# Fitting a nanobody around a methionine

A methionine sits in a loop of a bacterial protein that contains an alcohol dehydrogenase-like N-terminal domain. Its flexible, oily side chain lies between two hydrophobic strands and a neighbouring loop, and this was the site for a nanobody design.

Target sequence: MSMQHVELKSFGLPREVCKMVDGPKLGSPSADEVNLRIEAAPINPAEILIMEGKYASKPPLPARLGIEGVQTITALGDGVQGFAVGDRVMSMGRANWAQEIKVPASTLIKVSTEAD

Starting nanobody: QVQLVESGGGLVQAGGSLRLSCAASGSSVSINPMGWYRQAPGKQRELVAAILIGGYAMYADSVKGRFTISRDNAKNTVYLQMNSLKPGDTAVYYCNLIKYEGGDYPPYWGQGTQVTVSS

Every structure and binding change here comes from computation, not from experiment. Residues are numbered sequentially along each chain, without an antibody scheme, so the methionine is the target's M92. Each variant added one nanobody mutation to the current lead, initially the starting design.

## CDR2 against the methionine and strands

The first mutation, A50T, replaced an alanine that rested against the target's M92. It was predicted to impair binding severely, and no reliable complex emerged. Threonine adds a branch and a hydroxyl, probably a poor fit for a snug, nonpolar spot.

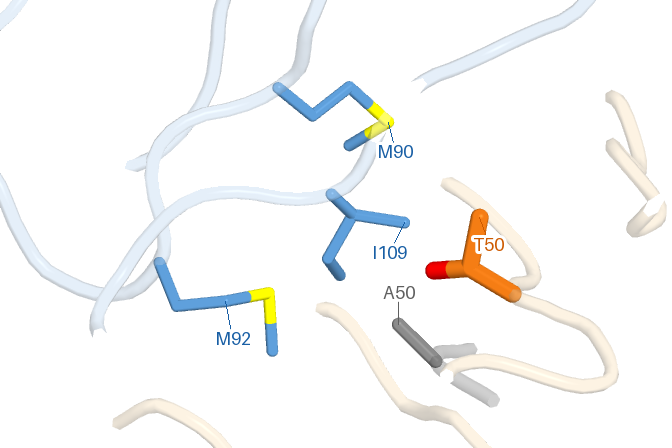
A50T near the target's M90, M92 and I109, with the old side chain in gray, the new one in orange and target residues in blue. Here and below, any dashes link polar atoms that lie close in one sampled model; some don't hold up in repeat predictions, and the text doesn't count them.

M58L changed a side chain lying across the target's strand residues M90, I109 and V111. Predicted affinity increased, and this variant became the current lead. Leucine kept M90 and I109 but not V111, while the nanobody's Y37 reached the target's T107 and its I53 reached I67. Shorter and less flexible than methionine, leucine may have let the surfaces settle together better.

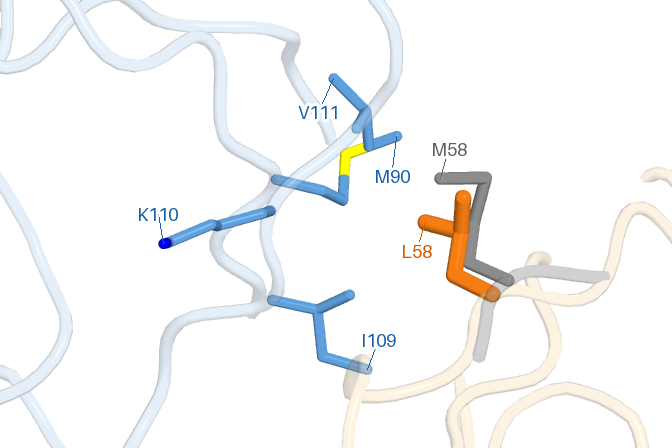
M58L beside the target's M90, I109, K110 and V111.

L52G removed a side chain that met the target's E68 and M90. Predicted binding was sharply reduced. Glycine only grazed E68, and the nanobody's I98 lost the target's I67. The deletion presumably left a hollow where leucine had buried nonpolar surface.

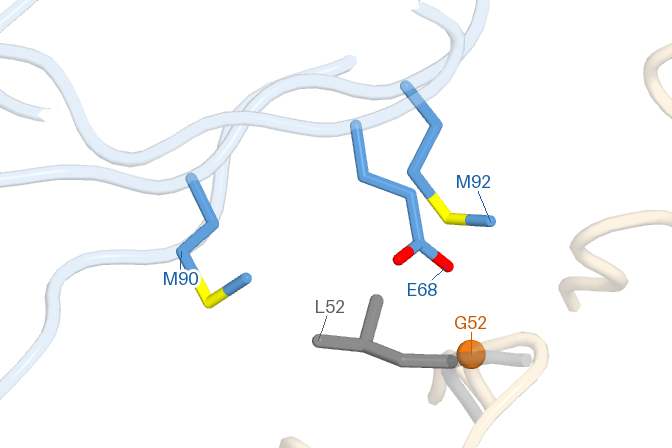
L52G with the target's E68, M90 and M92.

## CDR3 at the edge of the site

The nanobody's Y100 nestled among the target's I50, Y55, P59 and L65, hydrogen bonding through its backbone to Y55 and through its side chain to the R64 backbone. Y100S was predicted to be highly damaging. The model could not place this variant with confidence. Serine keeps a hydroxyl but likely lacks both the ring's bulk and its reach.

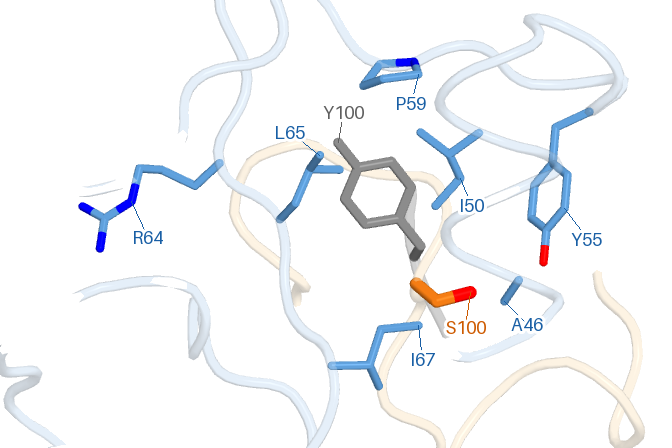
Y100S among the target's I50, Y55, P59, R64 and L65.

Y100I offered the same pocket a purely hydrophobic side chain. Predicted affinity fell steeply, again without a dependable structure. Together, these variants suggest that neither a hydroxyl nor hydrophobic bulk alone replaces a flat ring with a polar tip.

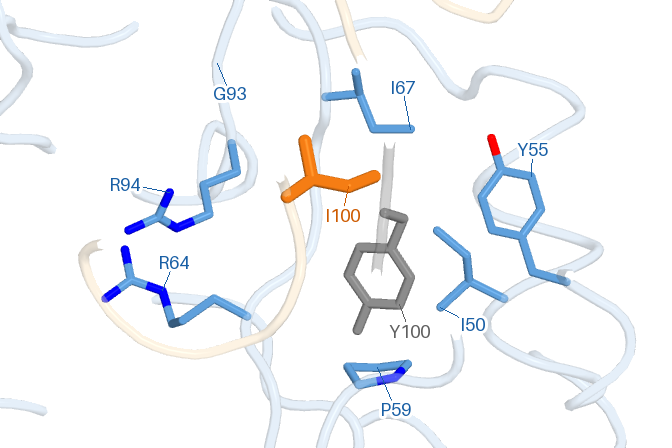
Y100I near the target's I50, Y55, P59 and R64.

## Small residues beside the methionine

A50S returned to the alanine touching the target's M92, this time adding only a hydroxyl. Predicted binding was greatly reduced, and the docking was uncertain. Since serine is unbranched, the simplest explanation covering both serine and threonine is a hydroxyl that is costly to bury here.

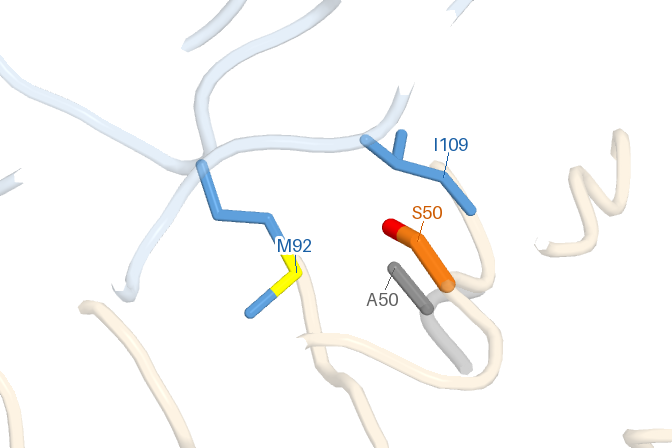
A50S next to the target's M92 and I109.

In CDR1, P33G took away a proline that leaned on the target's I67 and M92. This was predicted to impair binding badly, and it yielded no trustworthy complex. Proline supplies both a nonpolar ring and a stiff backbone, and either loss could have mattered.

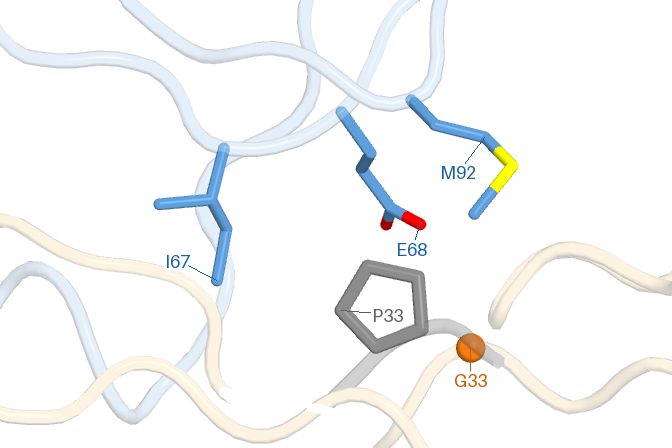
P33G facing the target's I67, E68 and M92.

## The loop groove and the strand margin

The nanobody's Y105 lay between two target loops, L65 to I67 and G93 to A95, and hydrogen bonded to the backbone of G66 and I67. With Y105T, predicted affinity decreased dramatically. No convincing arrangement was found, plausibly because threonine is too short to span the groove and reach those backbone atoms.

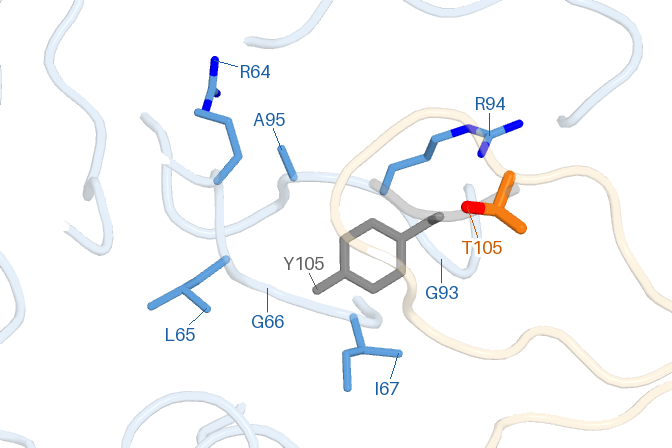
Y105T between the target's L65, G66, I67, G93, R94 and A95.

Y59M altered a CDR2 tyrosine that only brushed the target's I109 and K110. Predicted binding was essentially unchanged, and the current lead stayed. Methionine still skimmed I109, although the nanobody's I53 lost the target's I67. This position probably contributes little to the interface.

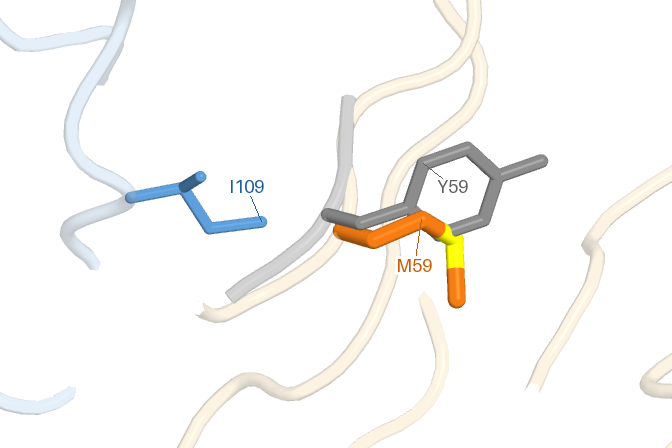
Y59M alongside the target's I109.

Y105W put a larger ring in place of the tyrosine bonded to the target's G66 and I67. The mutation was predicted to be very damaging. Tryptophan touched R64, L65 and G93 to A95, and its backbone bonded to R94, but the G66 and I67 contacts vanished. The nanobody's Y100 also lost its L65 contact and its bond to Y55. The groove appears to need tyrosine's particular shape and hydroxyl.

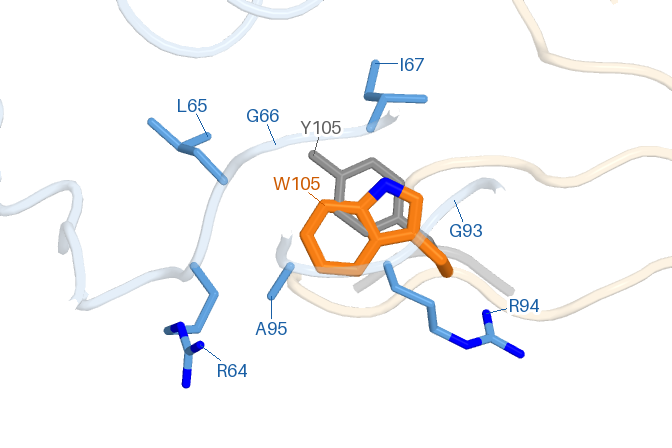
Y105W with the target's R64 to I67 and G93 to A95.

## The hydrophobic patch under CDR2

L52F enlarged the leucine that contacted the target's E68 and M90. It was predicted to improve binding substantially and joined M58L in the current lead. Phenylalanine kept both partners and extended to M92 and I109. The nanobody's P33 gained E68 and its Y56 gained M90, while its Y37, A50 and I98 lost T107, M92 and I67, respectively. A broad nonpolar ring likely filled space that leucine covered only partly and glycine left empty.

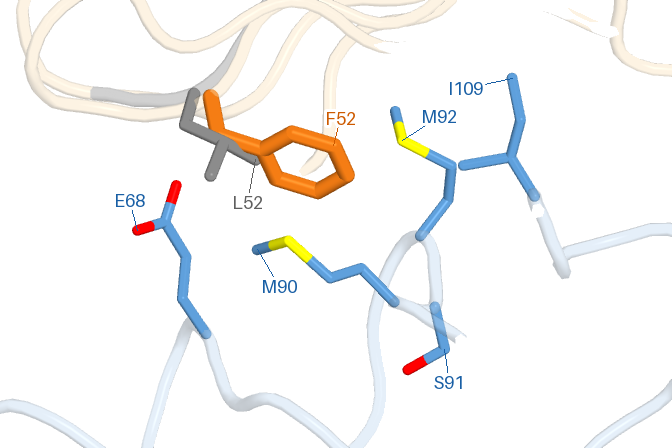
L52F against the target's E68, M90, M92 and I109.

In this new lead, L58 touched the target's M90, I109 and V111. Swapping it for its isomer, L58I, reduced predicted binding. Isoleucine kept the same partners, and contacts even appeared elsewhere, including hydrogen bonds from the nanobody's Q44 and L47 to the target's D32 and S106. However, F52 lost the target's I109. Branching closer to the backbone may have disturbed the neighbouring ring's fit.

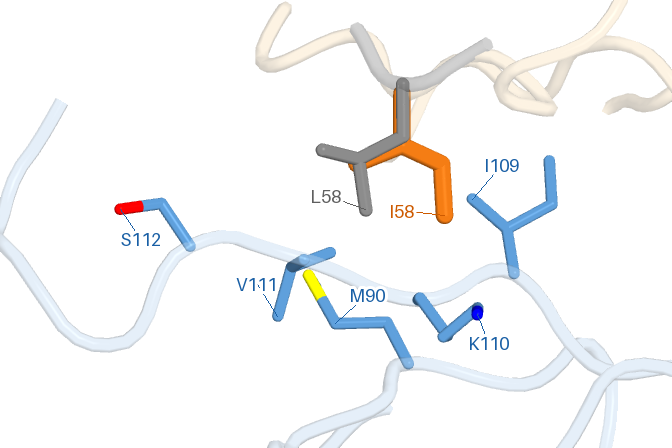
L58I over the target's M90, I109, K110 and V111.

F52H exchanged the ring covering the target's E68, M90, M92 and I109 for a smaller, polar one. Predicted affinity dropped heavily, and the model gave no firm placement. Even with E68 nearby, this position seems to call for hydrophobic surface, which aromaticity alone does not guarantee.

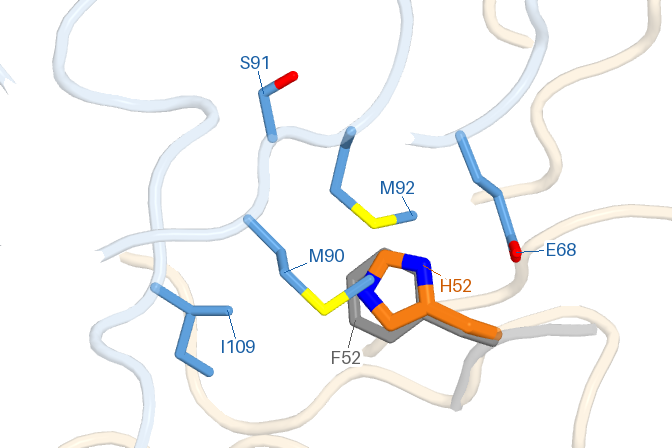
F52H laid onto the earlier design's pose, near the target's E68, M90, M92 and I109.

## The rim around the methionine

I98T shortened a CDR3 isoleucine that sat against the target's M92 and G93. Predicted binding was much reduced. Threonine retained only G93, and the nanobody's F52 slipped off the target's I109. Both amino acids branch at the same carbon, so the cause was probably lost length or added polarity.

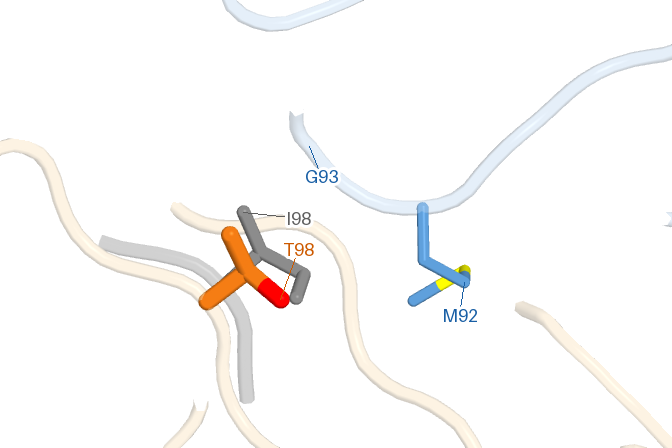
I98T beside the target's M92 and G93.

G35N added a side chain where a CDR1 glycine just grazed the target's M92. It was predicted to be severely damaging and left the complex poorly defined. The glycine may serve by leaving room, which a polar amide would crowd.

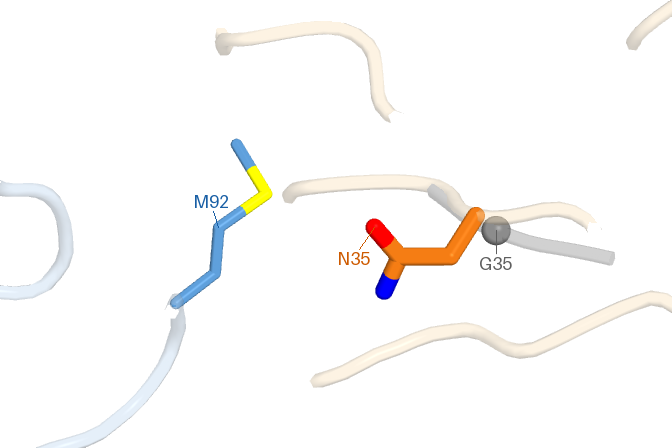
G35N near the target's M92.

Next door, the nanobody's M34 also had only a faint contact with the target's M92. M34I was predicted to impair binding strongly. That faint contact persisted, but P33 lost the target's E68 and F52 lost I109. This position usually points into a nanobody's core, so a change of shape could have shifted the loops indirectly.

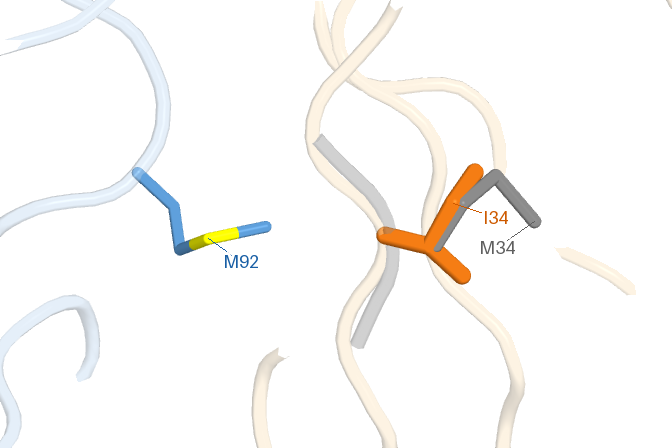
M34I with the target's M92.

## The strands and the flanking loops

L58F placed a ring where leucine met the target's M90, I109 and V111. Predicted affinity decreased by a wide margin. Phenylalanine kept those partners and added V70, while the nanobody's L47 bonded to the target's S106 and F52 reached G69. Yet P33 and F52 both left M92, and F52 also left I109. The extra bulk seems to have pried the nanobody off the centre of the site.

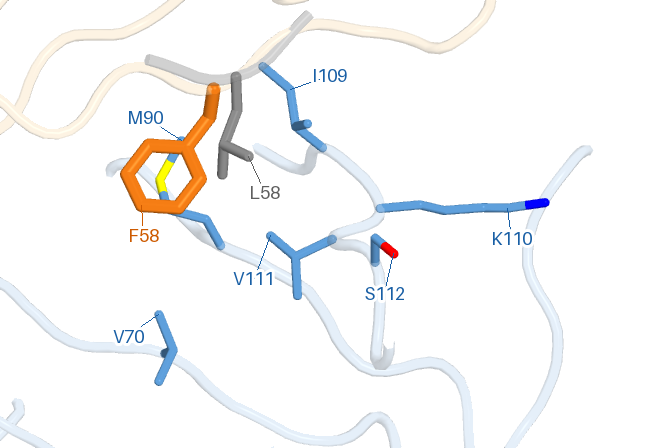
L58F among the target's V70, M90, I109 and V111.

N32L changed a CDR1 asparagine in only glancing contact with the target's I67. Predicted binding was drastically reduced, with no credible complex. So light a contact does not explain the result, though asparagine may have helped shape the loop.

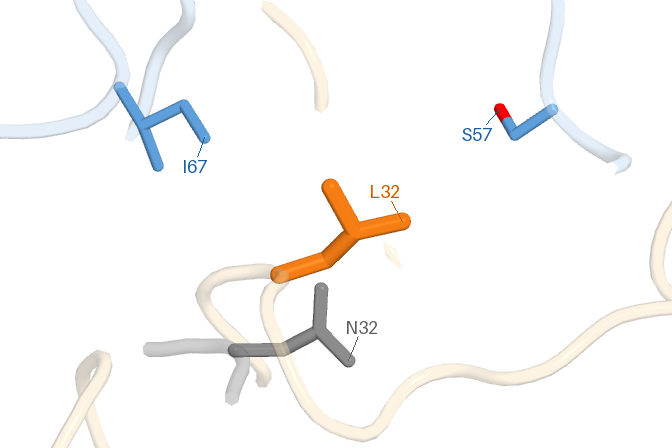
N32L near the target's S57 and I67.

Y105R put a long, charged side chain in place of the tyrosine that filled the groove and bonded to the target's G66 and I67. This was predicted to be very damaging, and no secure binding mode emerged. Like threonine and tryptophan, arginine presumably could not reproduce tyrosine's fit, and its charge may have been unwelcome near the target's R94.

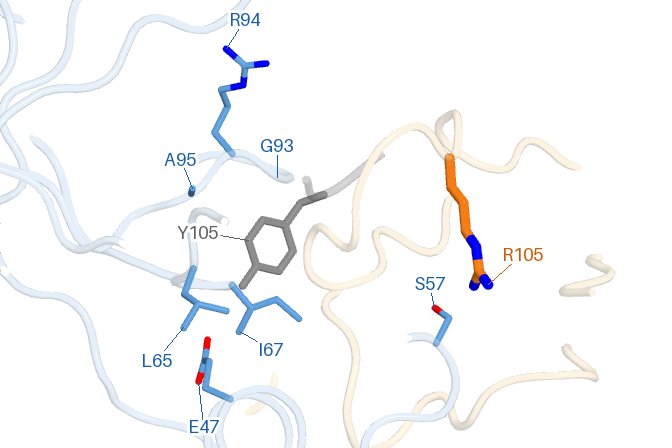
Y105R laid onto the earlier design's pose, near the target's E47, L65, I67, G93 and R94.

## What this target wants

The best design carried M58L and L52F. Its interface was modelled with confidence, and its predicted binding was greatly improved over the start.

Final nanobody: QVQLVESGGGLVQAGGSLRLSCAASGSSVSINPMGWYRQAPGKQRELVAAIFIGGYALYADSVKGRFTISRDNAKNTVYLQMNSLKPGDTAVYYCNLIKYEGGDYPPYWGQGTQVTVSS

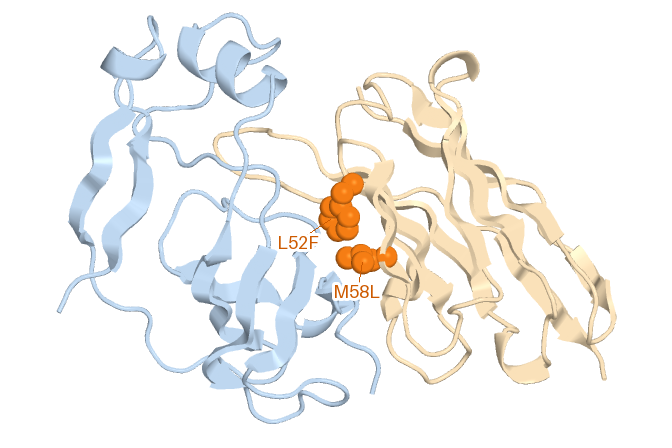
The whole final complex, with the target in pale blue, the nanobody in pale orange and the side chains that differ from the start as orange spheres.

The predictions favor a closely fitted hydrophobic cover for the target's M90, M92 and I109. On the nanobody, that meant phenylalanine at 52, leucine at 58, proline at 33 and isoleucine at 98, with small residues at 35 and 50. They also favor tyrosines at 100 and 105, whose rings rested on the target while their side chains bonded to its backbone at R64, G66 and I67. The nanobody's L47 on the target's M92 and I109, its I53 against N44, I67 and E68, and its D104 salt bridge to R94 also contributed contacts, but these positions were never varied.

The predictions argue against polar groups near the target's M92, trimming the nanobody's main contact residues, and extra bulk at 58 or 105. Light contact was no guarantee of freedom: position 59 tolerated a mutation, whereas 32, 34 and 35 did not. New contacts at the margins did not appear to compensate for a looser fit over the target's M92 and I109.